Scientist: What surface does this minibinder cover on its target, a hydroxylase from Pseudomonadota?

The target sequence is: MFMDPAQVPELTALSDAWTDIRAELEALSREYFISWPEKSIYDGDWTVFPLYKFGEKVVEHCALCPITTRAIEGIPGLLTAGFSSLAPGTYIGPHFGYTSEVLRAHLGLLTPTDCAIRVGPETKAWTPGGLMLFDDTTEHEAWNRSGETRVVLLLDFKRDPTADVHYPEHVLAYGRQDHGQQGA

The starting binder, 64 residues long, is: RLYDLDLDDYDIEVESYTQEYNGKEYDVDVTRYYPKDGDPYYYVGVAMYNDEDGLLFFNFYRRR

Here is the predicted structure of the unmutated complex.
């Protein structure tokens, strides 16, 4: 479900700095963006520029975005952060996050009209410098039906910064092909 | 609790390929966990990694 961003007061550092964050985004080379790896969840072109990955800083990328980095490092329990780009006509199909122990926030940076995200029964459009906060274990989908690129700063962070996030252990182990090779 | 998947309850398919990023090659594994009980919703685990940098990207979600 969508939540009030005021519940996480540290998010105001993002909205306060949003034009400087957008300037850092606009200075980036396109070649630093990764195509989202699971191709069957979307139509079109979905690319990302990672700043934080599962609690770890991507040092070279953060060095290119010092104002963005300072703002996101103020978020307690930060796990993932990056710029998320949807080319014209891109559609991300319906899906559910695994755990409500992680919250998702978006900061609108390049926000053409006819772009929106649905979280359960509610649909919202991004606005320049506007924040969204939601629990992604509710079914959600997103689209860019415009002729221009949509970019947000995307963050995942712990609902309780002092807690451990729990995933199935074998899901984490499937990052290498040979994880279940020998058990006997 | 819902933290563990019992792998015996799923038909598991792994799609693997490589993706070049920033001049380096990464392995990508997309693992799909299809429930044997006919539930049309399945889990997807995504990992992008190499020996030098370890895990670059991870995601886990449920879809139809």
């Amino acid at each position: 479900m969508f939540m009030d961003p005021a519940q996480v007061p540290e998010l105001t550092a993002l909205s306060d700095a949003w034009t400087d964050i957008r300037a850092e985004l606009e200075a980036l080379s396109r070649e630093y963006f990764i195509s989202w790896p699971e191709k069957s969840i979307y139509d079109g072109d979905w690319t990302v520029f990672p700043l934080y990955k599962f609690g770890e800083k991507v040092v070279e990328h953060c060095a290119l975005c010092p104002i963005t980095t300072r703002a996101i490092e103020g978020i307690p329990g930060l796990l993932t952060a990056g710029f998320s780009s949807l080319a014209p006509g891109t559609y991300i199909g319906p899906h559910f996050g695994y755990t409500s122990e992680v919250l998702r926030a978006h900061l609108g940076l390049l926000t053409p009209t006819d772009c929106a995200i649905r979280v359960g029964p509610e649909t919202k459009a991004w606005t320049p410098g506007g924040l969204m906060l939601f629990d992604d274990t509710t079914e959600h989908e997103a689209w860019n039906r415009s002729g221009e690129t949509r970019v947000v700063l995307l963050l995942d962070f712990k609902r309780d910064p002092t807690a451990d996030v729990h995933y199935p252990e074998h899901v984490l182990a499937y990052g290498r092909q040979d994880h279940g090779q020998q058990g006997a | 609790r819902l933290y563990d998947l019992d792998l015996d309850d799923y038909d598991i398919e792994v799609e693997s390929y490589t993706q070049e990023y920033n001049g380096k090659e990464y392995d990508v594994d997309v693992t799909r966990y299809y429930p044997k009980d006919g539930d049309p919703y399945y889990y997807v685990g995504v990992a992008m990694y190499n020996d030098e940098d370890g895990l670059l990207f991870f995601n886990f979600y449920r879809r139809r």

Colleague: Its four strands and their loops lie across three main stretches of the target: Y32 to I41, which mixes hydrophobic side chains with the acidic E38; the aromatic loop from H95 to Y98; and H166 to G175, which includes a short helix. All structures and binding outcomes here are computer predictions, not measurements. Each design is compared with the incumbent, the best one so far.

Scientist: Binder R62, in strand 4, lies against target F96, and their backbones share a hydrogen bond. Does R62→W make the binder less effective?

Colleague: No, it is predicted to be about equally effective, so arginine stays. Tryptophan keeps both contacts, probably because backbone pairing depends little on the side chain.

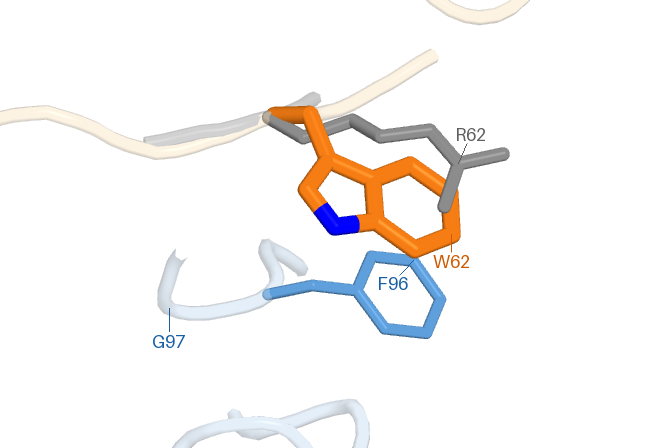
R62→W, with the old side chain gray, the new one orange, and target F96 and G97 blue. Dashes in these pictures mark polar contacts in a single prediction; a bond that most other predictions lack is treated as absent in the text.

Scientist: Binder loop residue D4 only grazes target Y98. Does D4→P improve recognition?

Colleague: No, predicted recognition is essentially unaffected, and the swap is dropped. Proline also just brushes that tyrosine, so there seems little to gain or lose.

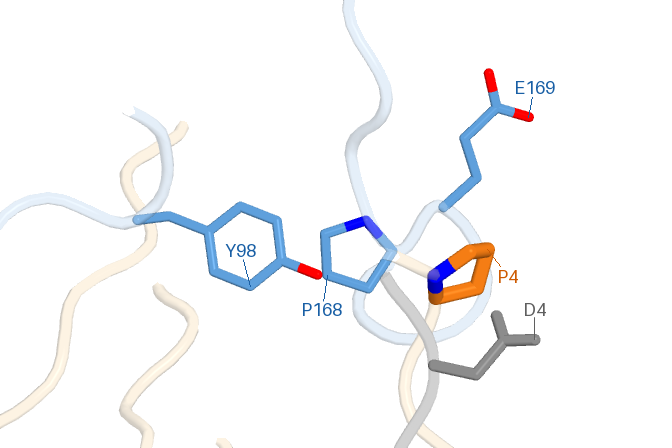
D4→P beside target Y98, P168 and E169.

Scientist: In binder strand 3, M48 touches target I34 and Y49 touches target G175, while I12 in strand 1 has no lasting contact. Would I12→Y, M48→W and Y49→L together change binding?

Colleague: Yes, it is predicted to weaken, and the incumbent stands. Tryptophan still meets target I34, but neither other new residue holds a contact. The binder shifts, losing hydrogen bonds to target Y32, P37 and Y98 while forming others to E31 and S35. That shift may be the cost, though no single swap can be blamed.

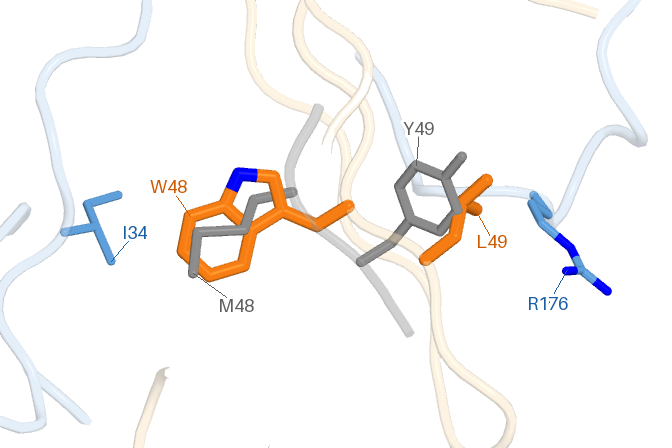
M48→W and Y49→L with target I34 and R176, the old binder laid onto the new pose.

Scientist: Binder N59, in strand 4, rests on target W36. Does N59→Q make binding less effective?

Colleague: No, more effective in the prediction, and this becomes the incumbent. Glutamine stays on target W36, while binder V28 and V30 gain contact with target P37, and binder I12 with target H170. The extra methylene may let the sheet settle more comfortably.

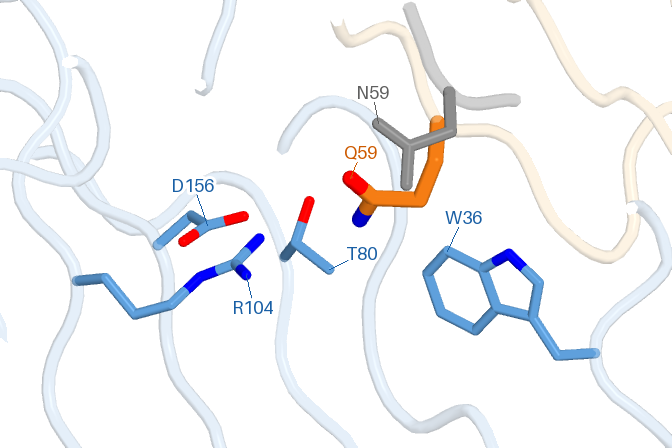
N59→Q among target W36, T80, R104 and D156.

Scientist: Binder Y21, in strand 1, touches target I34 and hydrogen-bonds to target Y32 and H61. Binder V30, in strand 2, covers target P37 and E38, and binder F60, in strand 4, meets target Y98, Y167, P168 and V171. Do Y21→I, V30→T and F60→L improve recognition?

Colleague: No, predicted recognition is far worse, and none is kept. Isoleucine retains only target I34, threonine trades packing for a hydrogen bond to target E38, and leucine reaches only target Y98. Thinner packing at three sites is a plausible cause, but their shares cannot be separated.

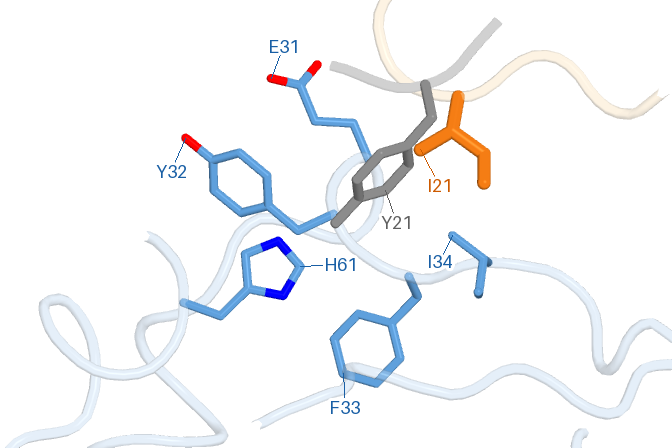
Y21→I with target Y32, I34 and H61.

Scientist: Binder Q59 sits against target W36. Would Q59→F bind any differently?

Colleague: Yes, more weakly by prediction, so glutamine stays. The ring still meets target W36, but binder I12 and V30 lose their recently gained contacts. With target R104 and D156 nearby, the site probably suits a flexible amide better than a bulky nonpolar ring.

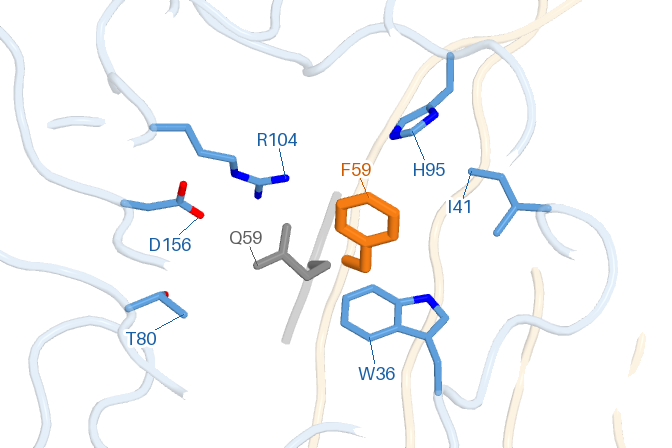
Q59→F among target W36, H95, R104 and D156.

Scientist: Binder Y21 hydrogen-bonds to target Y32 and H61, binder Y33 in strand 2 to target H170 and V171, and binder R62 to target F96. Do Y21→F, Y33→E and R62→Q make the binder less effective?

Colleague: Yes, it is predicted to be less effective, and the incumbent holds. Phenylalanine still packs but forms neither hydrogen bond. Glutamate bonds to target H170 and Y174 but gives up V171, and glutamine preserves the backbone pairing. Either tyrosine swap could plausibly account for the decline.

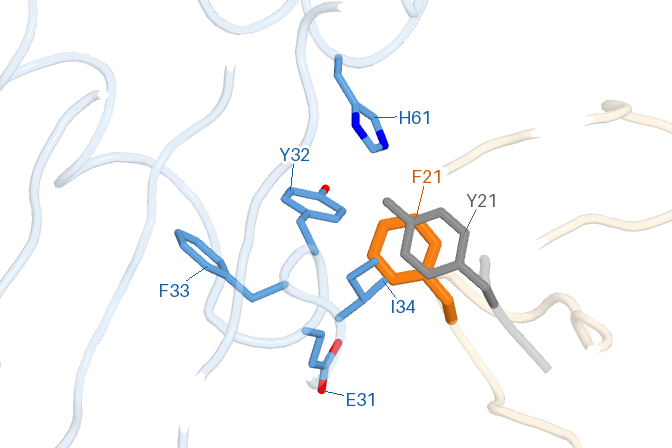
Y21→F with target Y32, F33, I34 and H61.

Scientist: Binder loop residue Y41 leans on target F96. Does Y41→P confer better recognition?

Colleague: No, modelled recognition worsens, so tyrosine remains. Proline makes no lasting contact, and binder R63 stops packing against target H95. The tyrosine ring probably helps hold this edge against the target's aromatic loop.

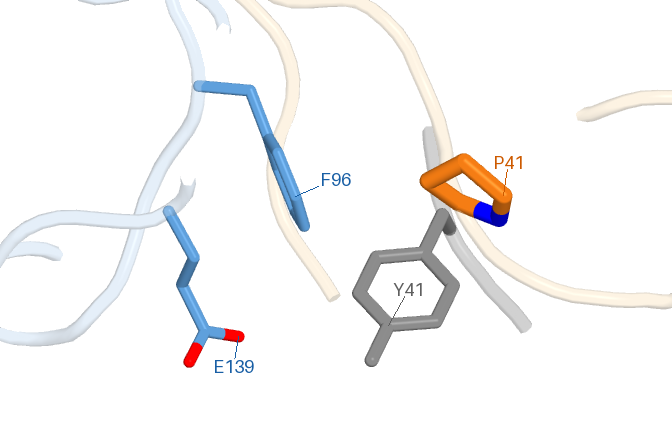
Y41→P near target F96 and E139.

Scientist: Binder R32, in strand 2, forms a salt bridge with target E38. Would R32→K alter binding?

Colleague: Yes, it is predicted to strengthen, and lysine joins Q59 in the incumbent. It keeps the salt bridge, lies along target E38 and hydrogen-bonds to target S40. Binder Q59 also gains a bond to target D156. The slimmer side chain may fit the same charge in more neatly.

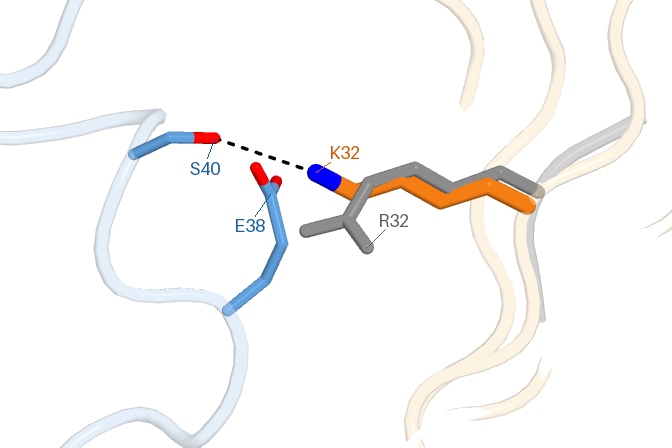
R32→K beside target E38 and S40.

Scientist: Binder Y21 contacts target Y32, I34 and H61. In binder strand 2, D27 has no regular partner and T31 skims target H170. Do Y21→S, D27→N and T31→M make binding less effective?

Colleague: No, it is predicted to be more effective, and all three are carried forward. Serine keeps the hydrogen bond to the backbone of target Y32, methionine reaches target V171 and Y174, and asparagine remains unengaged. Binder Y17 and Q19 gain bonds to the target backbone at P37 and S35. A better seated strand 1 and the added packing may both help, but no swap is isolated.

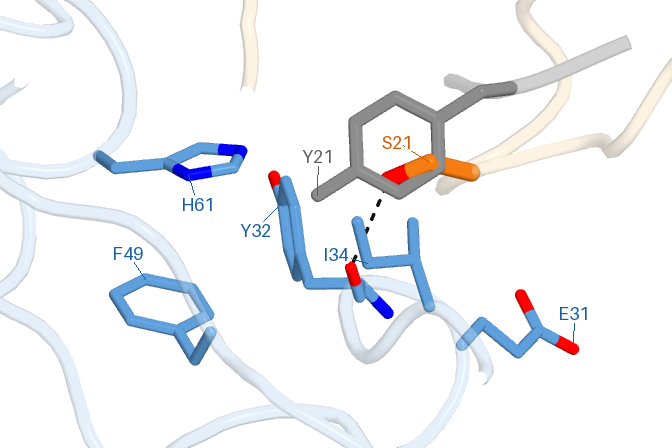
Y21→S with target E31, Y32, I34 and H61.

Scientist: Binder F57, in strand 4, nestles among target I34, W36, P37, V48 and P50. Does F57→R improve recognition?

Colleague: No, computed recognition worsens, and phenylalanine stays. Arginine keeps only target W36 and P50. A charged group is probably a poor substitute for a ring in this hydrophobic patch.

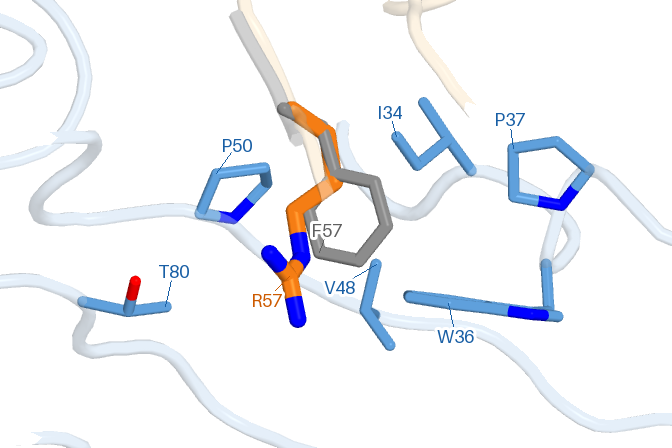
F57→R among target I34, W36, P37, V48 and P50.

Scientist: Binder loop residue K36 has no stable contact. In binder strand 4, L55 touches target K53, F54 and Y174, while binder Y61 lies against target W36, E38, I41 and H95, hydrogen-bonding to the first two. Would K36→L, L55→V and Y61→V change binding?

Colleague: Yes, it is predicted to be far weaker, so all are discarded. Binder L36 stays free, and binder V55 meets target K53 and G175. Binder V61 merely grazes target E38 and F96. Losing the tyrosine's packing and hydrogen bonds is the likeliest cause, though this design cannot prove it.

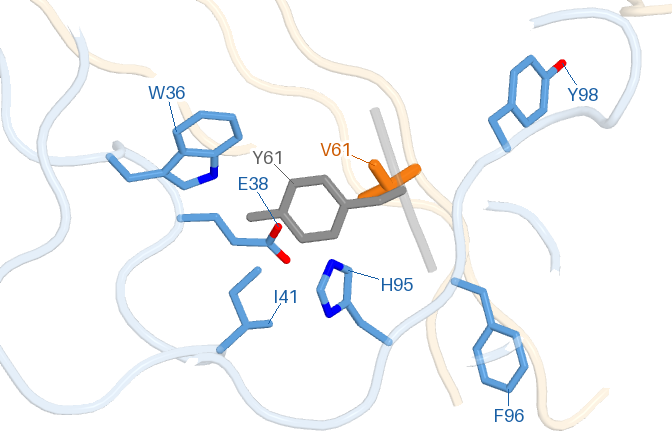
Y61→V among target W36, E38, I41, H95 and F96.

Scientist: Binder loop residue L7 touches target H170, binder M31 touches target V171 and Y174, and binder Q59 rests on target W36 and now bonds to target R104. Do L7→S, M31→V and Q59→F make the binder less effective?

Colleague: Yes, less effective as modelled, leaving the incumbent in place. Serine loses the histidine, valine keeps only target Y174, and phenylalanine meets target W36 and T80 without the hydrogen bond. Q59→F is a reasonable suspect, given its earlier result alone.

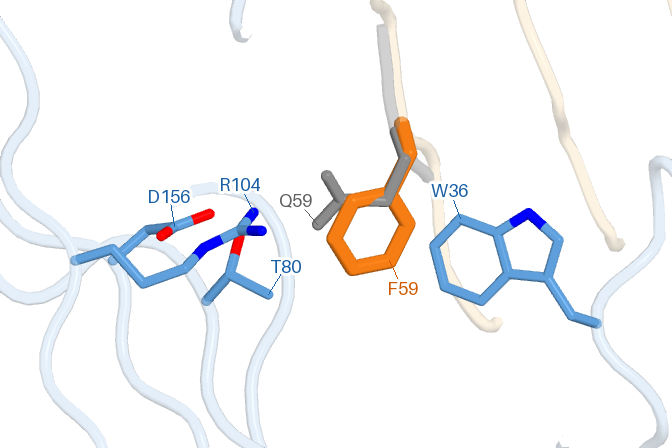
Q59→F with target W36, T80, R104 and D156.

Scientist: Binder loop residue N22 pairs backbones with target E31, and both touches and hydrogen-bonds to target Y32. Does N22→Y give improved recognition?

Colleague: No, predicted recognition declines, so asparagine stays. Tyrosine keeps the backbone pairing and lies against both residues, but the bond to target Y32 goes. Binder Y49 and L55 also lose target Y174. A compact polar residue seems to suit this loop better.

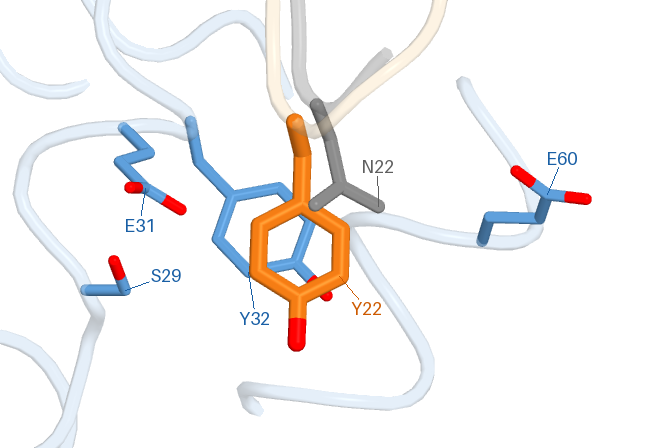
N22→Y near target S29, E31, Y32 and E60.

Scientist: Binder K36 has no consistent partner on the target. Would K36→S bind any differently?

Colleague: No, essentially no differently in the prediction, and lysine is retained. Serine finds no partner either, which probably explains the indifference.

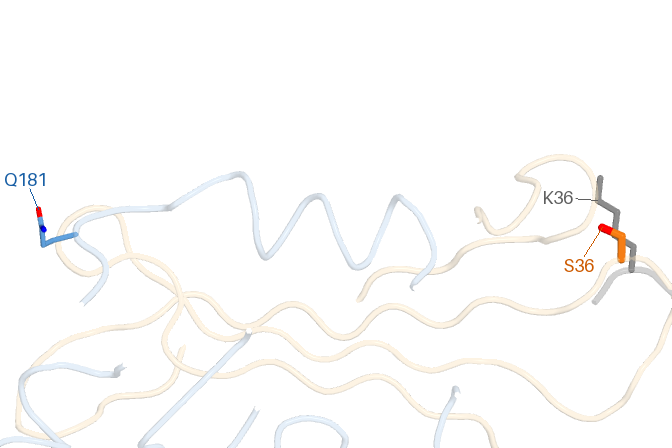
K36→S with target Q181.

Scientist: Binder M31 spans target V171 and Y174. Does M31→V alone make binding less effective?

Colleague: No, it is predicted to be about as effective, and the incumbent keeps methionine. Valine holds target Y174 but not V171, so that extra reach appears dispensable. This suggests that Q59→F, perhaps with L7→S, drives the decline when those three swaps come together.

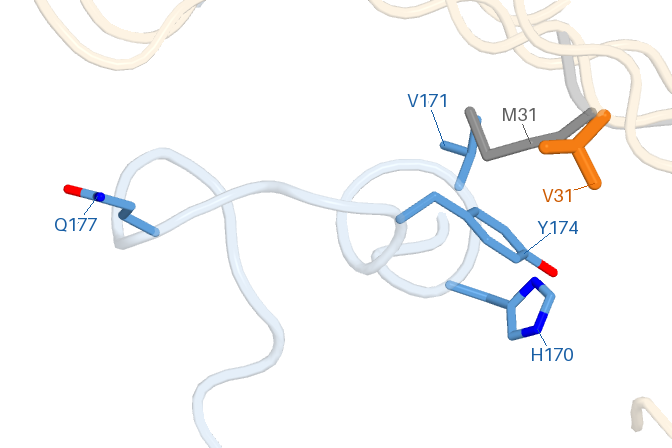
M31→V beside target H170, V171 and Y174.

Scientist: Back at binder K36, which lacks a lasting contact, does K36→H improve recognition?

Colleague: No, computed recognition is about the same, and the swap is not adopted. Histidine is likewise unengaged, consistent with a position outside the working interface.

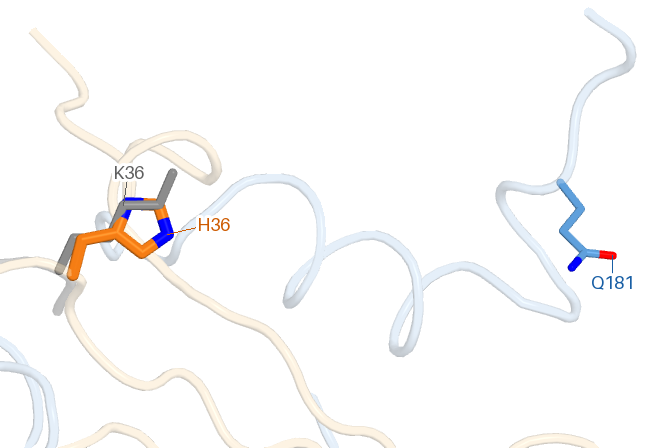
K36→H with target Q181.

Scientist: Binder D8, in a loop, and Y10, in strand 1, make no persistent contact. Farther along that strand, Q19 touches target S35 and hydrogen-bonds to its backbone. Would D8→E, Y10→V and Q19→L alter binding?

Colleague: Yes, it is predicted to be much weaker, and none is kept. Binder E8 and V10 remain unengaged, while leucine exchanges target S35 for I34. Binder S21 moves its bond from target Y32 to E31. The lost glutamine bond may matter, though effects of the other swaps on the binder's own fold cannot be excluded.

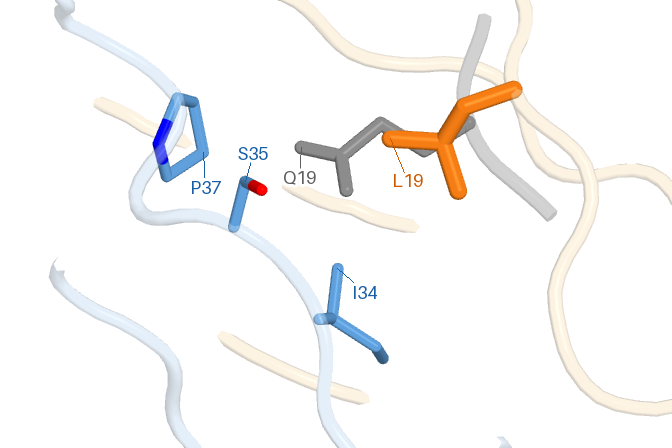
Q19→L beside target I34, S35 and P37.

Scientist: Which design comes out best overall?

Colleague: The one carrying Y21→S, D27→N, T31→M, R32→K and N59→Q. It is predicted to bind far better than the start, and its interface is modelled with confidence.

Its sequence is: RLYDLDLDDYDIEVESYTQESNGKEYNVDVMKYYPKDGDPYYYVGVAMYNDEDGLLFFQFYRRR

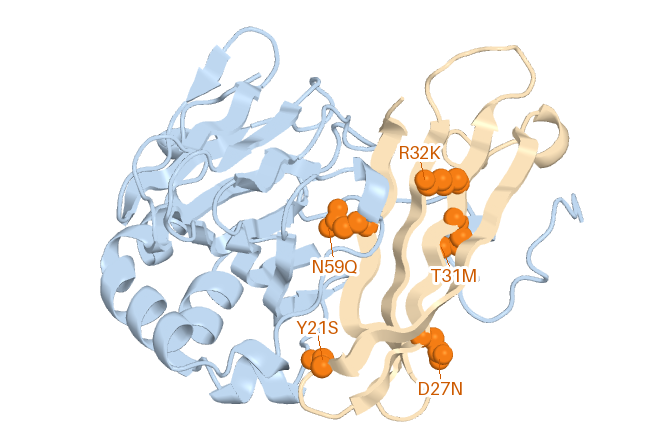
The final complex, with the target pale blue, the binder pale orange, and side chains that differ from the start as orange spheres.

Scientist: So what does this target want from a binder?

Colleague: The predictions favor an aromatic strand 4. Binder F57 covers the hydrophobic patch around target W36, binder F60 meets target Y98 and Y167, and binder Y61 bonds to target W36 and E38, although the case for F60 and Y61 rests on combined swaps. Between those rings, position 59 does better with glutamine than with asparagine or phenylalanine.

Around that core, they favor binder lysine 32 against target E38 and S40, binder tyrosine 41 against target F96, and binder asparagine 22 beside target Y32. Less directly, they support glutamine 19 and serine 21 as partners for the target backbone, and a nonpolar residue at 31 facing target Y174. Binder positions 4, 36 and 62 tolerate the single swaps tried. The things to avoid are a charge at 57, a bulky ring at 22 or 59, proline at 41, and probably smaller aliphatic side chains at 60 and 61.